The target was bacteriohemerythrin from Bacteroidales.

Target sequence: MKIVEWSPKYSVSIKSIDDDHIKLLNTINKLFDSISKGKANAVIYDILNELEQYSNFHFNREETFFRQTNYPESVEHIKEHEAFKQKIQEIKKEVSDNKSIAIPELLGFLSSWLKDHIANSDKAYEEHFKKHGVV

Starting minibinder sequence: QSSERIGGYTREELRRLARRYYRVLRAYLDSEPGSPEDRRLRRERIELERQMARIYAEAIREAQQ

Structure prediction before any mutation:
Amino acid sequence: MKIVEWSPKYSVSIKSIDDDHIKLLNTINKLFDSISKGKANAVIYDILNELEQYSNFHFNREETFFRQTNYPESVEHIKEHEAFKQKIQEIKKEVSDNKSIAIPELLGFLSSWLKDHIANSDKAYEEHFKKHGVV
Amino acid sequence: QSSERIGGYTREELRRLARRYYRVLRAYLDSEPGSPEDRRLRRERIELERQMARIYAEAIREAQQ
């Protein structure tokens, strides 16, 4: 069962980054499907591991492109990346204490991330990357 | 009888709350980023998340007493 479908609003026209965004959508849908089946507590650690691994390779990819192209807004964008990582660690602690409280919080956080970061902050670098040959 | 309460809520009340939350969340995700509808749905989504968290926190406190 899915809560979100891929849409052009999540695309930055760079295949490697769009593939990373699709992986995040798949993880969000896995979490939602598990909630709808009453199995979220059984999979929440696997979901958090997926998010941690996604953030490590995806943010590294974007930050490498920022360095290669001297992206002017890289410092503020990286602060958003660090806030994501911190939030995931906070949720991991909450889950170790009580899994049920953290699950709606995680789903809401990821939904805001799609709209505020992926559809907004990531869109902001699209023209800069194109101008500097990132594809 | 399914009158057992969790944090002061019946199972049916919790089920209704969860259904409302997922409808709001789906509408939020479908709305245009930055639009007035997006901002309104974000507020409603967060309020529902807060409400659910309060219910679970109360249930935990009751179980520890």

All structures were computed, and every outcome reflects a predicted interface rather than a measured affinity.

## Variant 1

The mutation p.Arg45Lys replaced an arginine in the binder's second helix that lay against target Gly108 and hydrogen-bonded to Ser112. Predicted affinity increased, and this variant became the incumbent, the design on which further mutations were made. Lys45 kept both contacts and added a hydrogen bond to the Gly108 backbone, suggesting that its smaller charged group fitted better against the target helix.

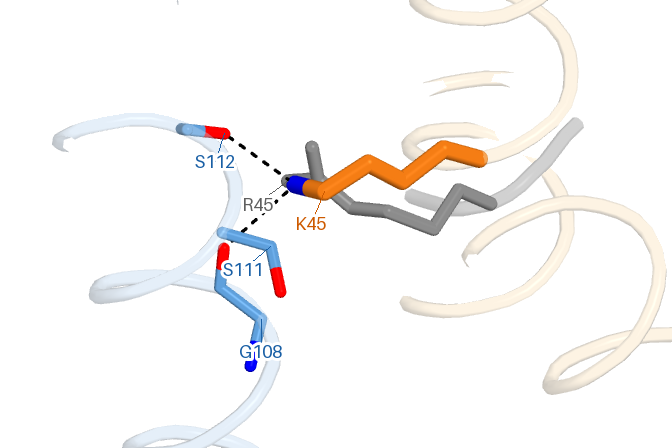
The p.Arg45Lys site, with the old side chain gray, the new one orange, and target Gly108, Ser111 and Ser112 blue. These views use one predicted model apiece and draw its polar contacts as dashes; the discussion ignores those that don't recur across predictions.

## Variant 2

Here p.Arg26Gln, p.Tyr28Ser and p.Leu29Val altered the first helix. Arg26 had contacted target Lys2 and Ile3, and Tyr28 target Lys115. Leu29 had nestled among target Ile3, Val4, Ser111, Leu114 and Lys115, its backbone bonded to Tyr10. The combination was predicted to impair binding severely. No reliable pose emerged, so lost packing from the smaller side chains was only a possible cause.

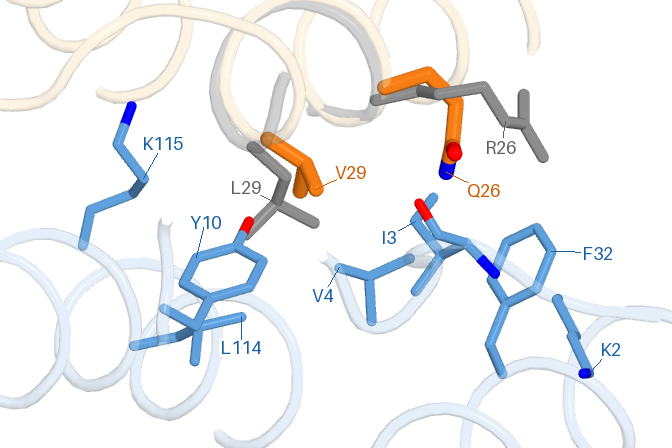
Mutations p.Leu29Val and p.Arg26Gln, laid onto the incumbent's pose near target Lys2, Ile3 and Leu114.

## Variant 3

This variant combined p.Leu29Trp, p.Asp30Ala and p.Lys45Arg. Leu29 had occupied the target's Ile3–Leu114 patch, the Asp30 backbone had bonded to target Lys9, and Lys45 to target Gly108 and Ser112. Predicted affinity decreased. Trp29 reached the target's Glu5, Tyr10 and Leu25, and Ala30 kept the backbone bond, but Arg45 only grazed its partners, a loss that may have outweighed the new packing.

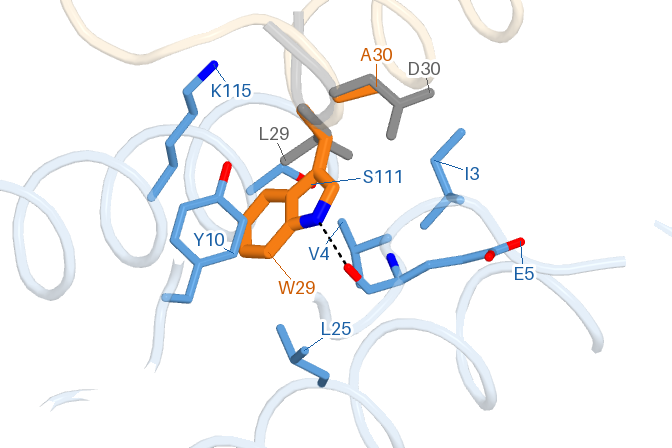
Mutations p.Leu29Trp and p.Asp30Ala beside target Glu5, Tyr10 and Leu25.

## Variant 4

Mutations p.Leu29Ala, p.Asp38Tyr and p.Tyr56Arg replaced the same leucine, an aspartate salt-bridged to target Lys115, and a tyrosine resting on target Ser100 and Ile101. The calculation strongly disfavored them. In a shifted pose, Ala29 scarcely reached target Ile3 and Tyr38 found no stable partner. New salt bridges from Arg56 to target Glu94 and Glu105 apparently could not compensate.

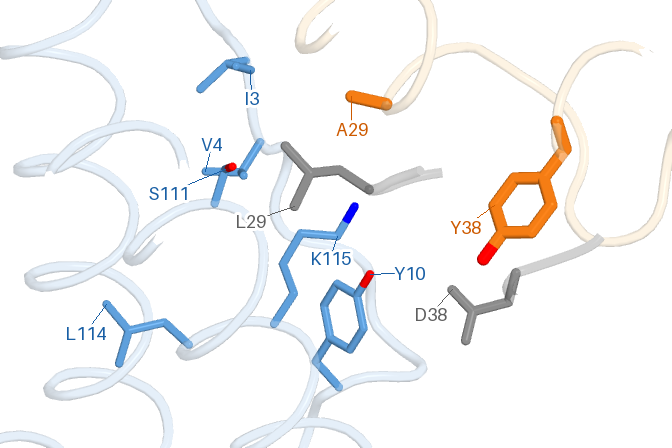
Mutations p.Leu29Ala and p.Asp38Tyr with target Ile3, Leu114 and Lys115.

## Variant 5

The pair p.Leu29Phe and p.Asp38Asn changed the leucine on the target's Ile3–Leu114 patch and the aspartate paired with target Lys115. Predicted affinity fell sharply. The binder could not be placed with confidence; a poorly fitting ring, the missing charge, or both might have been responsible.

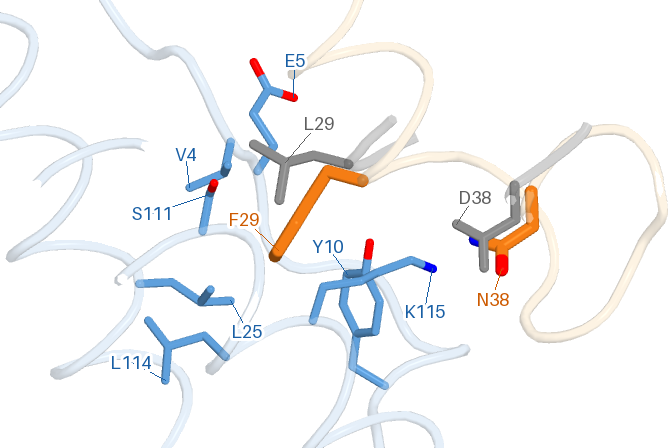
Mutations p.Leu29Phe and p.Asp38Asn with target Tyr10, Leu114 and Lys115.

## Variant 6

Two aromatic residues were exchanged through p.Tyr22Phe and p.Tyr28Trp. Tyr22 had leaned on target Phe32 and Leu107, and Tyr28 on target Lys115. The pair was predicted to be harmless but was not retained. Phe22 kept its partners, suggesting that the hydroxyl was dispensable. Trp28 added target Ser111 and Ser112, perhaps offsetting contacts lost by binder Leu29.

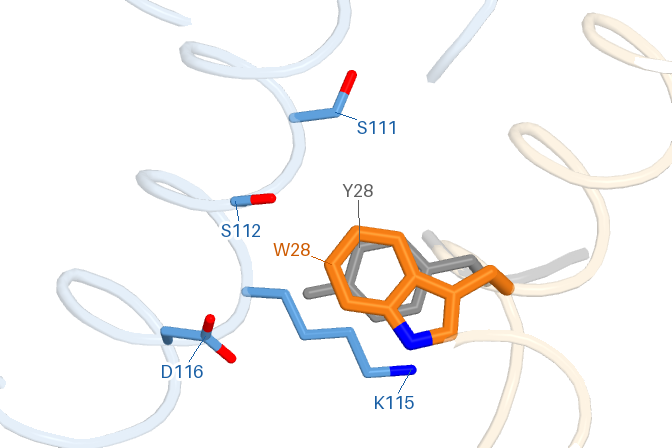
Mutation p.Tyr28Trp beside target Ser111, Ser112 and Lys115.

## Variant 7

The single mutation p.Asp30Ser replaced a residue whose backbone hydrogen-bonded to target Lys9. Predicted affinity was essentially unchanged, and the incumbent stayed. Ser30 made the same bond, presumably because a main-chain contact depends little on the side chain.

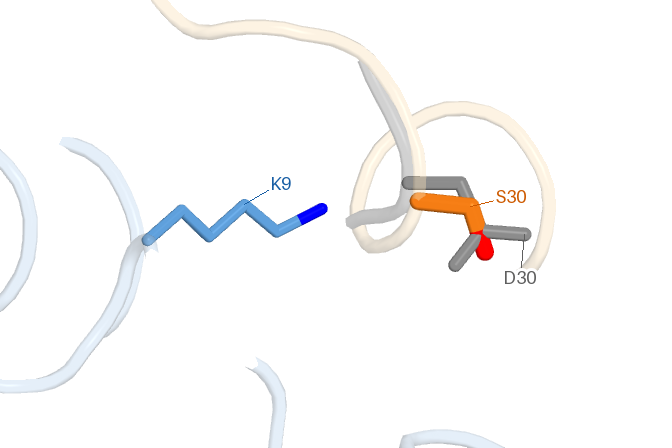
Mutation p.Asp30Ser next to target Lys9.

## Variant 8

Next came p.Lys45Arg with p.Glu49Asp. Lys45 had bonded to target Gly108 and Ser112, whereas Glu49 had only brushed Gly108. Together they were predicted to be harmful. The pose shifted, Asp49 met target Pro104, and Arg45 lacked the bond to the Gly108 backbone, consistent with the earlier preference for lysine.

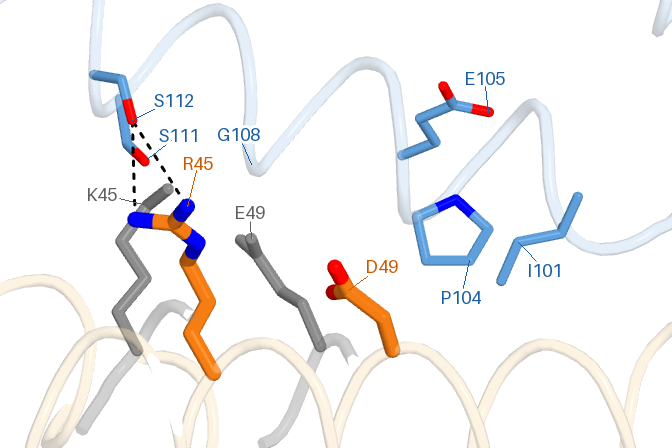
Mutations p.Lys45Arg and p.Glu49Asp with target Pro104, Gly108 and Ser112.

## Variant 9

The charge reversal p.Arg26Glu affected an arginine that bonded to the backbone of target Lys2 and rested on Ile3. The calculation was indifferent, and arginine was kept. Glu26 lost the hydrogen bond but still touched Ile3, implying that neither that bond nor the positive charge was essential.

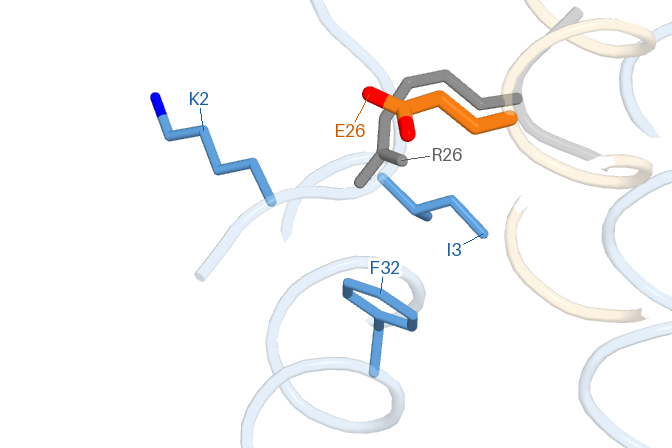
Mutation p.Arg26Glu near target Lys2, Ile3 and Phe32.

## Variant 10

Mutations p.Leu29Gln and p.Met52Phe replaced the leucine on the target's Ile3–Leu114 patch and a methionine without a consistent partner. A large decrease in predicted affinity followed. No dependable pose was available to explain it, although a polar amide would plausibly suit that largely nonpolar patch poorly.

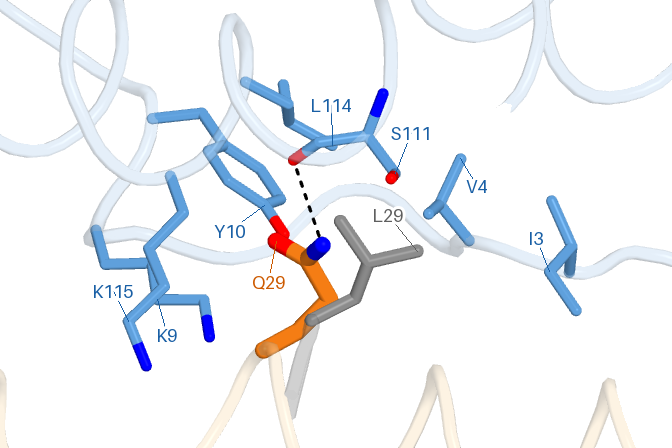
Mutation p.Leu29Gln with target Ile3, Val4 and Leu114.

## Variant 11

This variant carried p.Tyr21Ser, p.Lys45Phe and p.Ile60Trp. Tyr21 had grazed target Gly108, Lys45 had bonded to Gly108 and Ser112, and Ile60 had skimmed target Asn98 and Ile101. The set was predicted to be very harmful. The binder shifted, with Phe45 against target Leu107, Ser21 just reaching target Phe32, and Trp60 unengaged. Losing the lysine's hydrogen bonds and the tyrosine's ring could both have contributed.

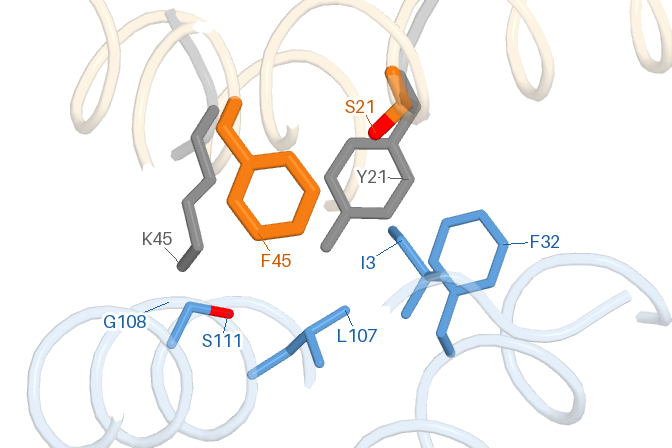
Mutations p.Lys45Phe and p.Tyr21Ser near target Phe32, Leu107 and Gly108, with the old binder laid onto the new pose.

## Variant 12

Here p.Tyr22Phe, at the ring touching target Phe32 and Leu107, accompanied p.Lys45Ala, at the lysine bonded to target Gly108 and Ser112. The calculation disfavored the pair. Phe22 kept its contacts and added target Ile35, whereas Ala45 made no lasting contact. Shortening the lysine was therefore the likelier cause, though it was not tested alone.

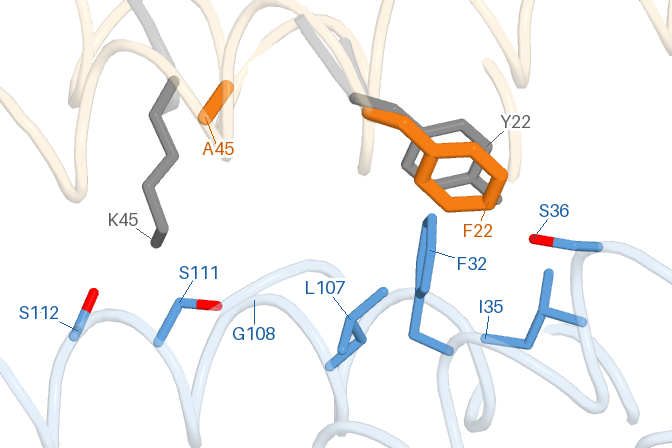
Mutations p.Tyr22Phe and p.Lys45Ala with target Phe32, Ile35, Gly108 and Ser112.

## Variant 13

Mutations p.Pro33Tyr and p.Ile60His replaced a loop proline lying on target Lys115 and Ala119 and an isoleucine skimming target Asn98 and Ile101. They were predicted to improve binding, and both entered the incumbent. Tyr33 spread over target Lys115, Asp116 and Asn120, hydrogen-bonding to the last, while His60 settled against Asn98. Either could have helped by matching a polar side chain to a polar surface.

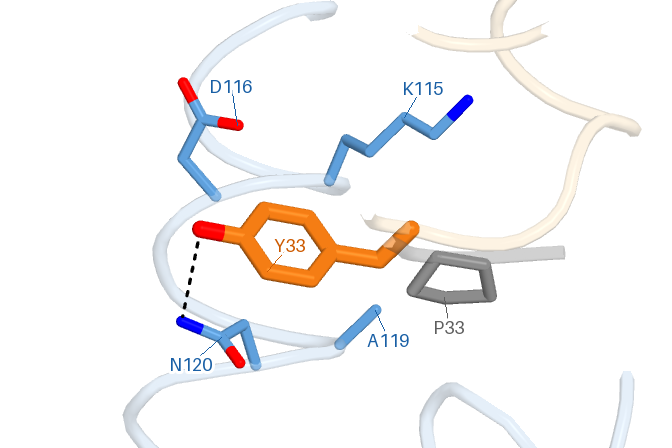
Mutation p.Pro33Tyr beside target Lys115, Asp116, Ala119 and Asn120.

## Variant 14

The next combination was p.Leu29Gly, p.Tyr33Asp and p.His60Val. In the new incumbent, Leu29 touched target Lys9, Ser111 and Leu114, Tyr33 target Lys115, Asp116 and Asn120, and His60 target Asn98. Predicted affinity dropped steeply, and no trustworthy pose remained. Glycine may have removed packing and loosened the helix, while Asp33 may have repelled target Asp116.

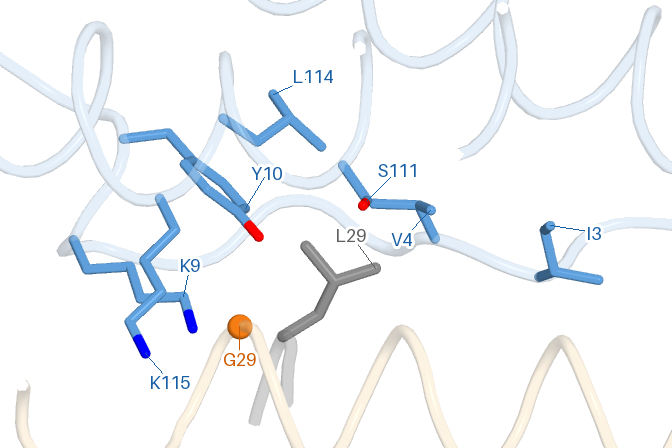
Mutation p.Leu29Gly with target Lys9, Ser111 and Leu114.

## Variant 15

On its own, p.Tyr21Gln replaced a first-helix tyrosine in light contact with target Pro104 and Gly108. It was predicted to impair binding greatly. Gln21 had no stable partner, and binder Tyr22 lost target Leu107. These modest changes did not explain so large an effect; the ring may have supported neighboring side chains.

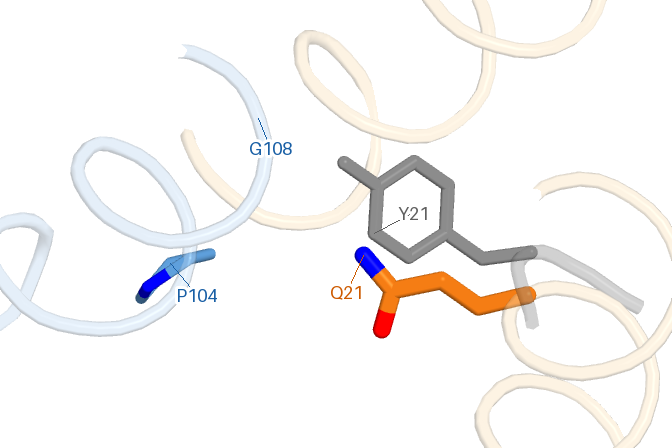
Mutation p.Tyr21Gln near target Pro104 and Gly108.

## Variant 16

This variant joined p.Tyr28Ile, p.Leu29Ala and p.Ala57Asp. Tyr28 had covered target Ser111, Ser112 and Lys115, Leu29 had pressed on target Ser111 and Leu114, and Ala57 had brushed target Ile101. It was heavily disfavored by the calculation. The binder adopted a different pose, with Ile28 disengaged, Ala29 on Lys115 and Asp57 bonded to target Ser100, possibly because the first helix had lost its anchoring side chains.

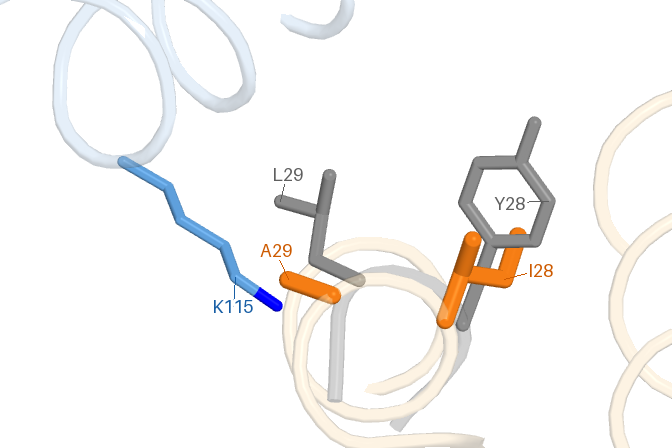
Mutations p.Leu29Ala and p.Tyr28Ile near target Lys115, with the old binder laid onto the new pose.

## Variant 17

Mutations p.Tyr33Gln, p.Glu49Leu and p.Tyr56Phe were made together. Tyr33 had contacted target Lys115, Asp116 and Asn120, Glu49 had hardly reached target Gly108, and Tyr56 had rested on target Ser100 and Ile101. Predicted affinity increased, and all three were carried forward. Gln33 bonded to the Lys115 backbone, and Phe56 kept the tyrosine's partners. Leu49 lay against target Ile101, Pro104 and Glu105, plausibly adding nonpolar packing while removing a like charge near Glu105. Binder Tyr21 also gained hydrogen bonds to the Pro104 and Gly108 backbones, as Lys45 released Gly108.

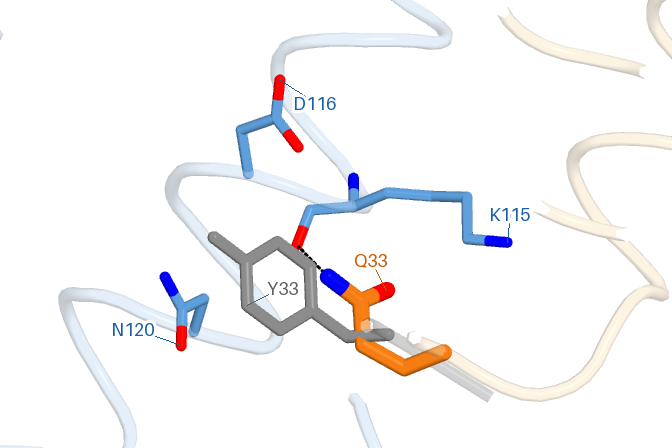
Mutation p.Tyr33Gln beside target Lys115, Asp116 and Asn120.

## Variant 18

The reversions p.Gln33Tyr and p.Phe56Tyr changed the glutamine on target Lys115 and the phenylalanine on target Ser100 and Ile101. They were predicted to be harmless, and the incumbent stood. Tyr33 regained target Asp116 and Asn120, and Tyr56 packed as before. Because only Leu49 distinguished this design from variant 13, that leucine most likely accounted for the preceding gain.

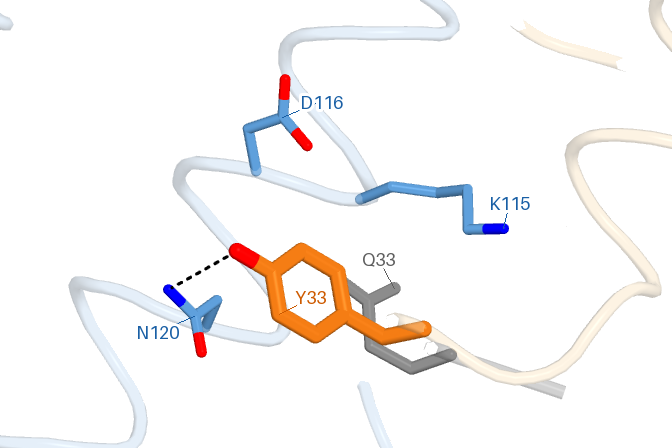
Mutation p.Gln33Tyr beside target Lys115, Asp116 and Asn120.

## The resulting design

Variant 17 was the best overall, with predicted binding far better than at the start. It carried p.Pro33Gln, p.Arg45Lys, p.Glu49Leu, p.Tyr56Phe and p.Ile60His, and its interface was modelled with confidence.

Final sequence: QSSERIGGYTREELRRLARRYYRVLRAYLDSEQGSPEDRRLRREKIELLRQMARIFAEAHREAQQ

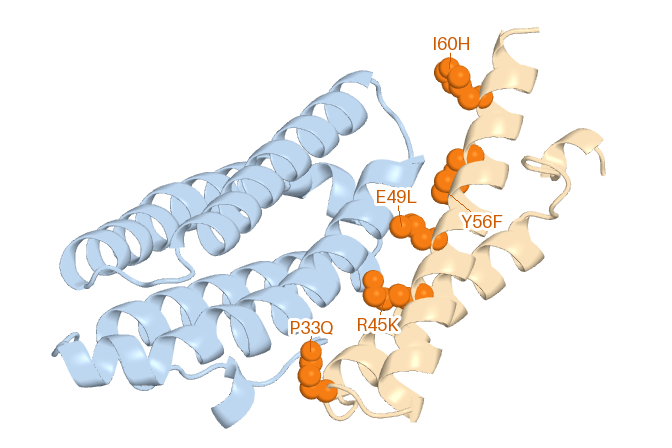
The final complex, with the target pale blue, the binder pale orange, and side chains differing from the start as orange spheres.

The predictions favored a binder that covered the target's helical surface from Ile101 to Asp116. The clearest preferences were for Tyr21 over glutamine beside target Pro104 and Gly108, hydrogen-bonding Lys45 over arginine at target Ser112, and nonpolar Leu49 over glutamate against target Ile101 and Pro104. They also appeared to favor Leu29 on the target's Ile3–Leu114 patch, aromatic rings at binder positions 22, 28 and 56, and acidic Asp38 opposite target Lys115, although none of these was varied alone. The binder tolerated glutamate at position 26, serine at 30, and either tyrosine or glutamine at 33.

The calculations argued against removing the Tyr21 ring or replacing Lys45, and they disfavored every combination that neutralized Asp38, made position 28 nonaromatic, or exchanged Leu29 for a smaller, polar or aromatic residue.